# Variants of an antibody Fv against a HEPN domain-containing protein

The target was a HEPN domain-containing protein from Rhodothermales.

Target sequence: MSAHSHLQFRLREARRWLRYAQEDLTTAQRLLAMGEVIPRHPAWLAQQAAEKALKAVLIAEGIFFPRTHDLEALHTRIPSRWRVRHLQVDLERLTEYAVEARYPGDLPDISFEEARAAVADAARIVQAVASEMPKSPEISST

Starting binder, VH and VL: VH: QVQLVQSGAEVRKPGASVKVSCKASGDTFGRYAISWVRQAPGQGLEWMGSINRLYGTTAYAQKFQGRVTITADESTSTAYMELSSLRSEDTAIYYCARRPLGGEYLDSWGKGTLVTVSS VL: DIQMTQSPSTLSASIGDRVTITCRASEGITDSLAWYQQKPGKAPKLLIYKASTLQSGAPSRFSGSGSGTDFTLTISSLQPDDFATYYCQQKVNRLYTFGGGTKLEIK

Structure prediction before any mutation:
Amino acid sequence: MSAHSHLQFRLREARRWLRYAQEDLTTAQRLLAMGEVIPRHPAWLAQQAAEKALKAVLIAEGIFFPRTHDLEALHTRIPSRWRVRHLQVDLERLTEYAVEARYPGDLPDISFEEARAAVADAARIVQAVASEMPKSPEISST
Amino acid sequence: QVQLVQSGAEVRKPGASVKVSCKASGDTFGRYAISWVRQAPGQGLEWMGSINRLYGTTAYAQKFQGRVTITADESTSTAYMELSSLRSEDTAIYYCARRPLGGEYLDSWGKGTLVTVSS
Amino acid sequence: DIQMTQSPSTLSASIGDRVTITCRASEGITDSLAWYQQKPGKAPKLLIYKASTLQSGAPSRFSGSGSGTDFTLTISSLQPDDFATYYCQQKVNRLYTFGGGTKLEIK
Repeated sequence: MSAHSHLQFRLREARRWLRYAQEDLTTAQRLLAMGEVIPRHPAWLAQQAAEKALKAVLIAEGIFFPRTHDLEALHTRIPSRWRVRHLQVDLERLTEYAVEARYPGDLPDISFEEARAAVADAARIVQAVASEMPKSPEISST
Repeated sequence: QVQLVQSGAEVRKPGASVKVSCKASGDTFGRYAISWVRQAPGQGLEWMGSINRLYGTTAYAQKFQGRVTITADESTSTAYMELSSLRSEDTAIYYCARRPLGGEYLDSWGKGTLVTVSS
Repeated sequence: DIQMTQSPSTLSASIGDRVTITCRASEGITDSLAWYQQKPGKAPKLLIYKASTLQSGAPSRFSGSGSGTDFTLTISSLQPDDFATYYCQQKVNRLYTFGGGTKLEIK
């Protein structure tokens, strides 16, 4: 596979992951706009959106990453040229929703304010990634 | 509520290692991060490192990188901090403290463990 | 690493005074700031978190304010029990930094 074809494959895969990240984020935002939201649902989707966006960057760069929900583990592998590398977001806190929001436990329920903050943080991450993701060459159409 | 019970005072010679324990009451130990913070006599608080048991990750302050190891044992709900290559400057009270899930702060502290390093 | 500069290092005040302690971050930390009170021979105790939220059981005379880089702890009317050292702390991701502390001495 040529260097050009290998890059095209990576960028196509990266955009698939970013699309899924955007879909998760959009659903989380819609849930927050509802009058009767269950806060753990948008919080869980916020973590998923952020995870997929960070993985999209690593795929685009050809950087291997472990199977993990740990957003900081993904983030630290991102080259410093990406805006997302420099965002001031508490990734440890956002990471914790991968379990806290999915499974019953001893902690108090996730609040609406916590879910709103999580979705806002995920939006910042997804938007930073989307703004810098290289476009794939288009197949000519009219 | 969470109570953090630390091991007793330790005396060590320079060059030795020390391992301090911090036992958390309650079934949610693996859902919290445990941080270690020390305080030398007459000085301020100094964060050393943390372990997040939910994901099994550790972080260390740059000053202690290579000398500190933080571990945890889920079966006993106990975190450990081991500091190697001890010097007299390591004489301090060593606190463990809990960060709750979703928190950016330490809401429960152990009573501290005095570690004295002297020849 | 983010540096936390706390001032003053020592403050003398009278009972009933309004007291202000400041903490400055070298970079923006949004509202990720906590304040701790430590009395001699005791572990630190959480007083305020997320810059302005009073911890359960803390006296209402304590308040916190600020966002970004500049933060303030205020005691509206100083009481004898407030004799202590106060620390600010930030956390971004897994990394913590404490301020140098402010020793509050009552005249």

Every structure and every binding outcome described here was computed; none was measured in an experiment.

## CDR-L1 of VL

The first variant carried VL G28N, a substitution in CDR-L1 (residues are numbered sequentially along each chain). The binder with G28N was predicted to match the best design so far, which at this point was the starting design, and the starting design was kept. Asparagine brings a polar side chain where glycine has none. Neither version was placed against the target with any confidence, so no contact could be assigned to residue 28 before or after, and the structures do not explain the result.

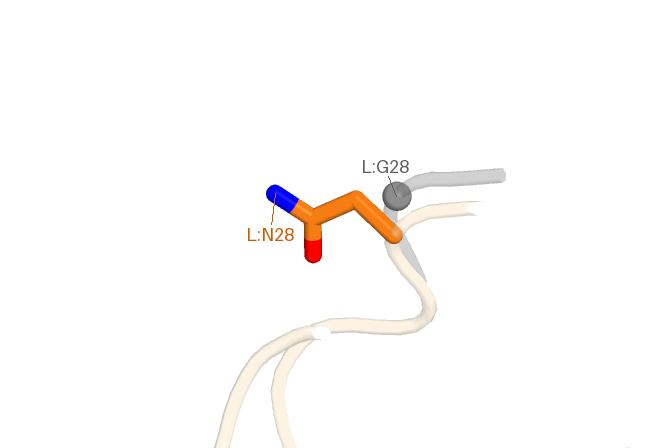
Close-up of VL G28N, with the old side chain in gray and the new one in orange; target residues would be blue, but none is close enough to be drawn. The close-ups each come from a single predicted structure, whose polar contacts are dashed; the discussion ignores those that don't recur across predictions.

## CDR-H2 and CDR-H3 of VH

The next variant, again built on the starting design, carried VH L54F in CDR-H2. Under L54F, predicted affinity for the target went down, and the substitution was not carried forward. It exchanged a branched aliphatic side chain for a larger, flat aromatic one. The modelled position of the binder was unreliable both before and after, so the contacts offer no explanation. Phenylalanine's extra bulk may have been hard to accommodate, but that is only a guess.

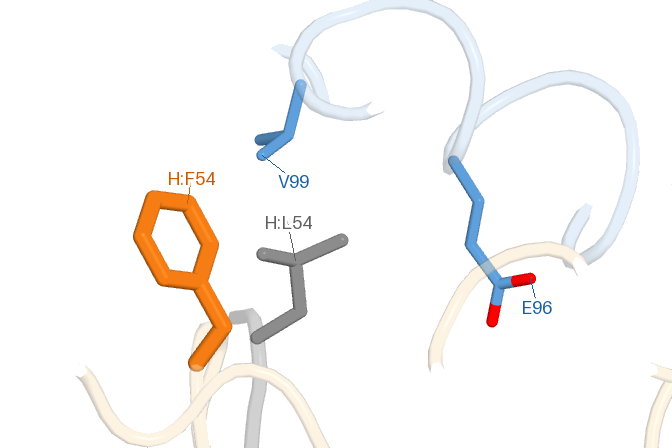
Close-up of VH L54F, with target residues E96 and V99.

VH R99H, in CDR-H3, was then tried on the starting design. The R99H variant was predicted to bind the target worse, and R99 was retained. Here too, neither model gave a trustworthy set of contacts. Arginine is reliably positive, whereas histidine is mostly neutral near neutral pH, so a loss of positive charge is a plausible reason, though the structures could not confirm it.

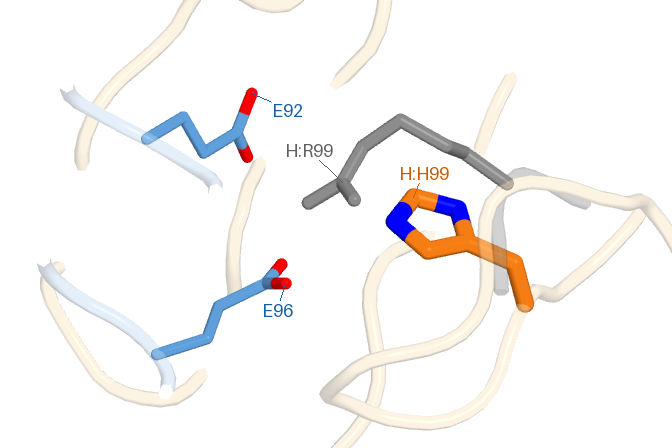
Close-up of VH R99H, with target residues E92 and E96.

VH G103R changed another CDR-H3 position in the starting design. The target was predicted to associate far more readily with the G103R variant than with the best design so far, so G103R was carried forward. Nothing dependable could be said about G103 beforehand. Afterwards, the side chain of R103 hydrogen-bonded to the backbone of the target's P108 and D109 and formed a salt bridge with its E114. The likely reason is that arginine supplied a positive charge and hydrogen-bonding capacity that glycine, with no side chain, could not.

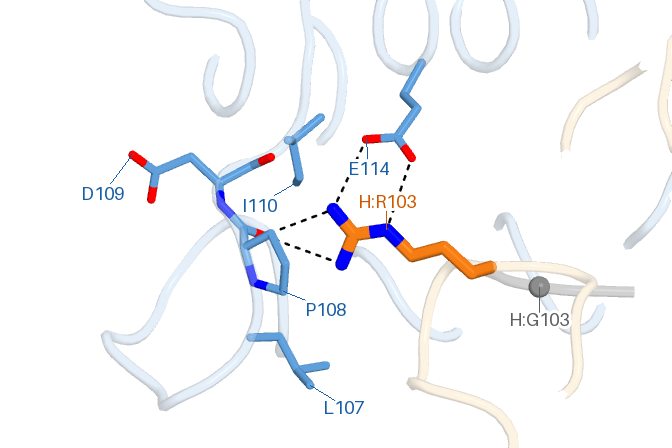
Close-up of VH G103R, with target residues L107, P108, D109, I110 and E114.

## CDR-H1 and CDR-H2 of VH

With R103 in place, the next variant carried VH T28S in CDR-H1. The complex formed by the target and the binder bearing T28S was predicted to be no different in strength from that of the best design so far, and T28 stayed. Threonine had only grazed the target's D106; serine sat more closely against it. Elsewhere, VH Y55 gained a contact with the target's D70. Both side chains are small and carry a hydroxyl, which probably explains why so little changed.

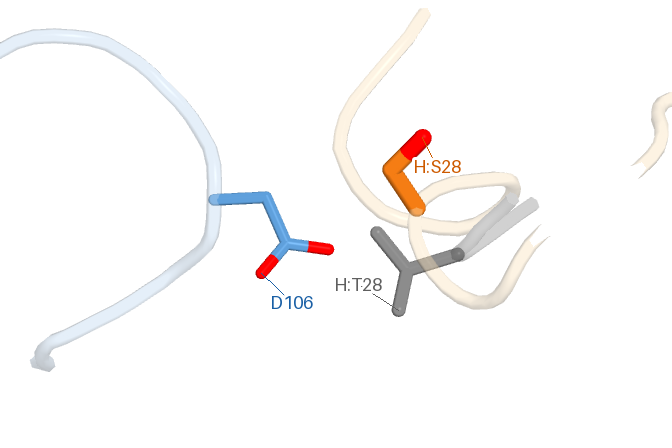
Close-up of VH T28S, with target residue D106.

VH L54I returned to CDR-H2, now in the background containing R103. If L54I were tested, it would be expected to come out level with the best design so far; it was not adopted. Leucine had rested against the target's V99, and isoleucine did the same. The two are similar in size and equally nonpolar, which fits the unchanged prediction. There were also shifts elsewhere: the VH R31 side chain gained a hydrogen bond to the backbone of the target's Y103, while VH E104 came close to the target's D90, which has the same charge.

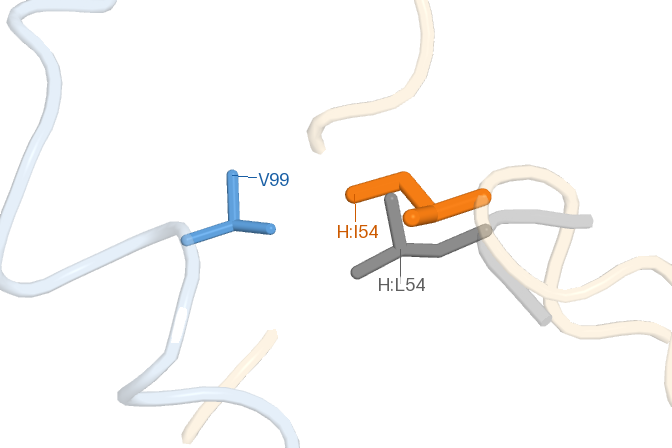
Close-up of VH L54I, with target residue V99.

## The tip of CDR-H3

VH L101E put an acidic residue into CDR-H3 of the design with R103. The binder with L101E was predicted to fall far short of the best design so far, and L101 was retained. Leucine had lain against the target's E96 and E100. With glutamate there, the model no longer gave a confident placement for the residue. Repulsion between the new negative charge and those two glutamates is the likeliest reason.

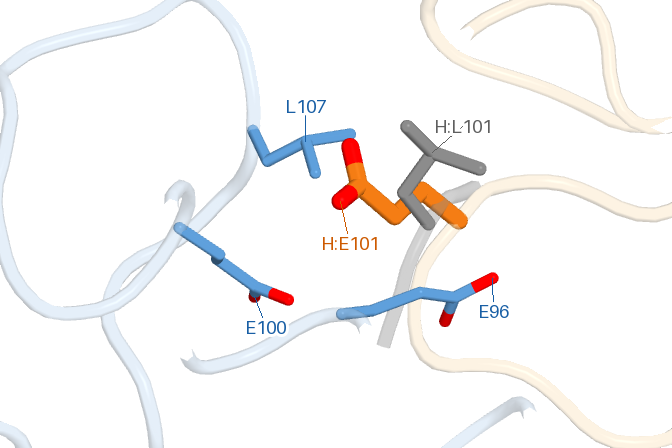
Close-up of VH L101E, with target residues E96, E100 and L107.

VH L101F was tried at the same position, in the same background. Under L101F, predicted affinity for the target went up, and the substitution joined G103R in the best design so far. F101 kept the contact with the target's E96 but not the one with E100. Around it, VH L54 gained contact with E96, and VH Y55 with H69 and D70. In exchange, VH R31 lost its contact with E100, and VL R94 its salt bridge with D70. Phenylalanine's larger nonpolar surface may have favored this rearranged interface, though the mixture of gains and losses does not settle the point.

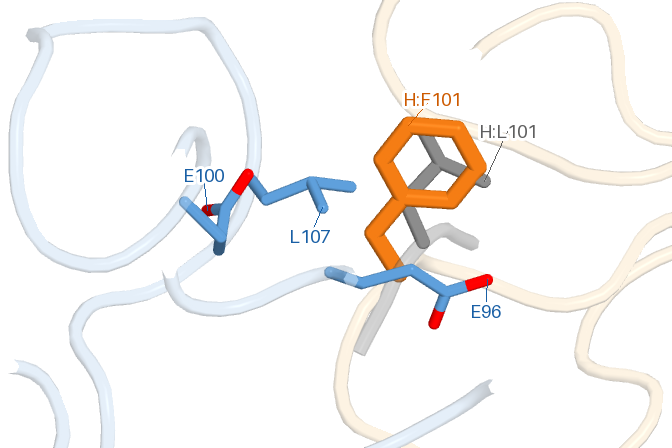
Close-up of VH L101F, with target residues E96, E100 and L107.

VH R103T was tested in the design now carrying F101 and R103. The R103T variant was predicted to bind the target far worse, and R103 stayed. The arginine had made a side-chain hydrogen bond to the backbone of the target's P108, as well as a close contact and a salt bridge with E114. T103 kept none of these and only skimmed the target's R93. The backbone hydrogen bond from VH G102 to the target's Y97 also disappeared. Threonine is shorter and uncharged, so it could not replace the salt bridge.

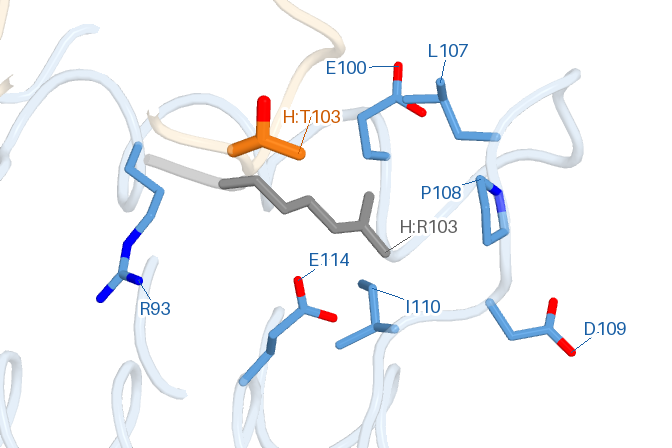
Close-up of VH R103T, with target residues R93, E100, L107, P108, D109, I110 and E114.

## CDR-L1 of VL and the neighbor of R103

VL E27D shortened an acidic side chain in CDR-L1. The target was predicted to associate as readily with the E27D variant as with the best design so far, which was left unchanged. E27 had made only marginal contact with the target's Q88, and D27 made no lasting contact at all. The charge was preserved and there was little contact to lose, which probably accounts for the result.

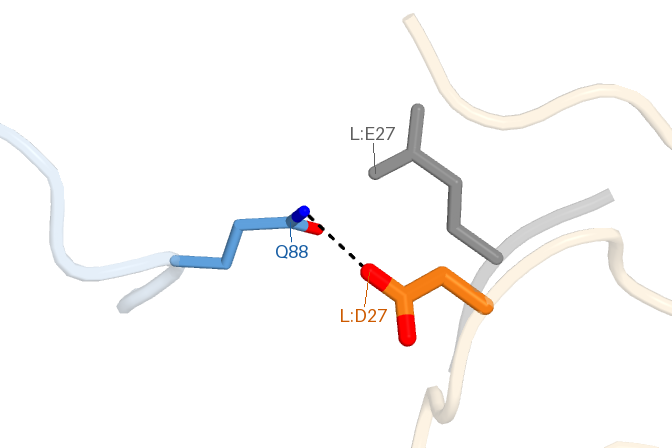
Close-up of VL E27D, with target residue Q88.

VH G102S added a small polar side chain in CDR-H3, beside R103. The complex formed by the target and the binder bearing G102S was predicted to be looser than with the best design so far, and G102 was kept. The backbone of G102 had hydrogen-bonded to the target's E96 and Y97. S102 kept the backbone bond to E96 but only lay against Y97. VH R103 also lost its close contact with E114, while VL N93 gained one with D90. The added side chain may have disturbed a tight fit.

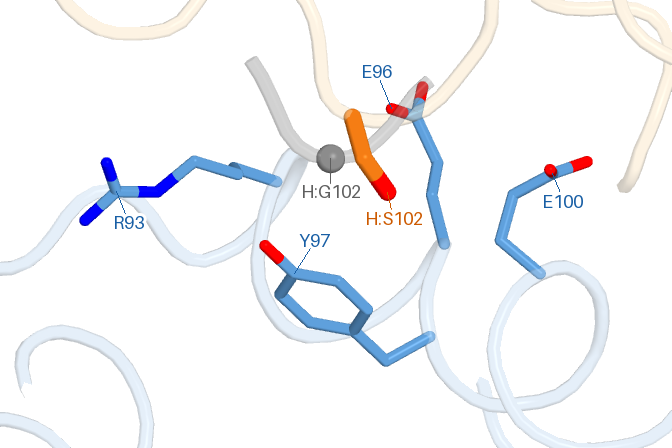
Close-up of VH G102S, with target residues R93, E96, Y97 and E100.

## CDR-L3 of VL

VL K91H replaced a lysine in CDR-L3. If K91H were tested, it would be expected to come out far behind the best design so far, so K91 remained. Lysine had formed salt bridges with the target's D90 and E92, whereas H91 could not be placed with confidence. Histidine is mostly neutral near neutral pH, so the loss of a dependable positive charge beside two acids is the probable reason.

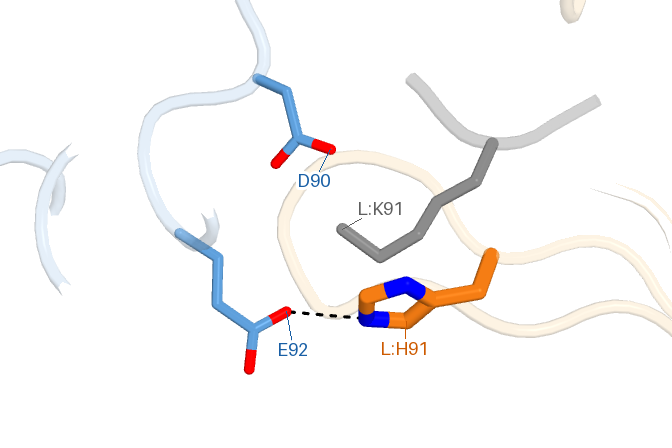
Close-up of VL K91H, with target residues D90 and E92.

VL N93Y, also in CDR-L3, introduced a much larger aromatic side chain. The binder with N93Y was predicted to underperform the best design so far, and N93 was retained. Asparagine had touched the target's E72, V89, D90, L91 and E92 only lightly; tyrosine settled against V89 alone. That firmer contact does not explain a poorer prediction, though the added bulk may have carried a cost elsewhere.

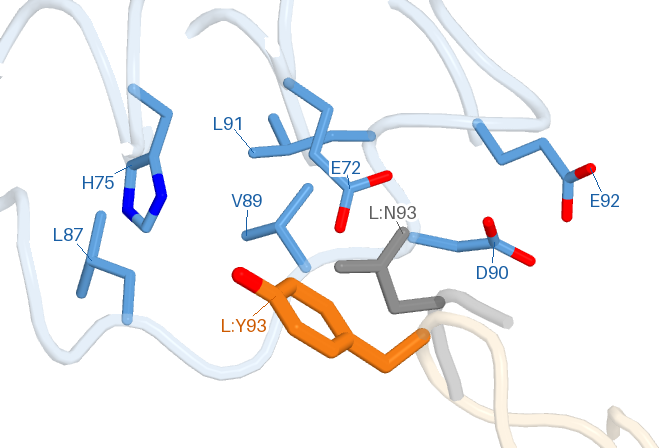
Close-up of VL N93Y, with target residues E72, H75, L87, V89, D90, L91 and E92.

## CDR-H3 at position 103

VH R103S placed a small hydroxyl-bearing residue at position 103. Under R103S, predicted affinity for the target dropped sharply, and R103 was kept. The arginine's hydrogen bond to the backbone of P108 and its salt bridge with E114 were both lost, leaving S103 with a slight brush against the target's R93. As with threonine, the missing charge and reach are the likely cause.

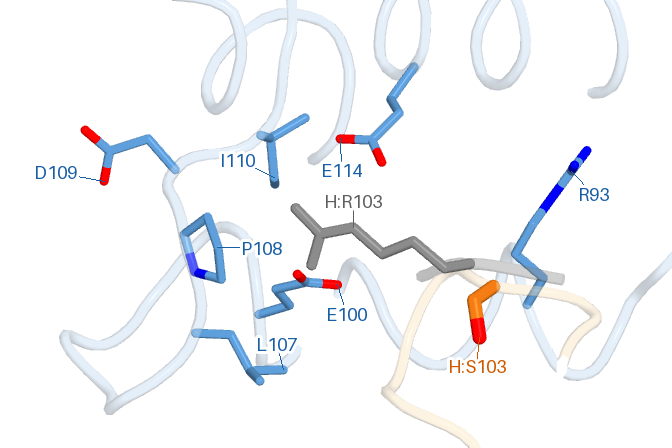
Close-up of VH R103S, with target residues R93, E100, L107, P108, D109, I110 and E114.

## The assembled interface

The best design overall was the starting binder with VH L101F/G103R, predicted to bind far better than the start. Its modelled interface deserves moderate confidence.

Best design, VH and VL: VH: QVQLVQSGAEVRKPGASVKVSCKASGDTFGRYAISWVRQAPGQGLEWMGSINRLYGTTAYAQKFQGRVTITADESTSTAYMELSSLRSEDTAIYYCARRPFGREYLDSWGKGTLVTVSS VL: DIQMTQSPSTLSASIGDRVTITCRASEGITDSLAWYQQKPGKAPKLLIYKASTLQSGAPSRFSGSGSGTDFTLTISSLQPDDFATYYCQQKVNRLYTFGGGTKLEIK

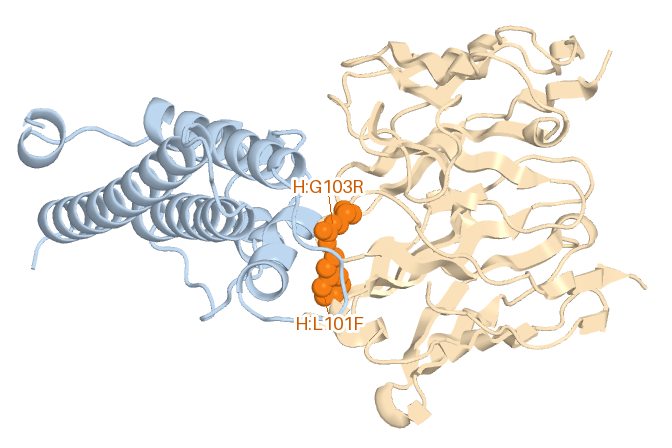
The whole complex, with the target in pale blue, the binder in pale orange and the side chains that differ from the start as orange spheres.

## What this target wants from a binder

The predictions favor positive charge facing the target's acidic surface. VH position 103 showed this most clearly: arginine, which reached E114 and the backbone of P108, was strongly preferred over glycine, threonine and serine. VL position 91 favored lysine, near D90 and E92, over histidine. VH R99 was also preferred over histidine; it forms salt bridges with E92 and E96 in the best design, although the comparison was made before any reliable pose existed. VH R31 and VL R94 also pair with target acids there, but neither was varied.

Position 101 of VH favored a large nonpolar side chain, with phenylalanine ahead of leucine and glutamate far behind. At VH 54, leucine and isoleucine were equivalent, while phenylalanine looked worse in the earlier, poorly placed background. Glycine suited VH 102, whose backbone bonds to E96 and Y97. What to avoid, then, is negative charge at VH 101, loss of positive charge at VH 103 or VL 91, and added side chains at VH 102 or extra bulk at VL 93. The conservative changes at VH 28 and VL 27, and the asparagine at VL 28, made little predicted difference.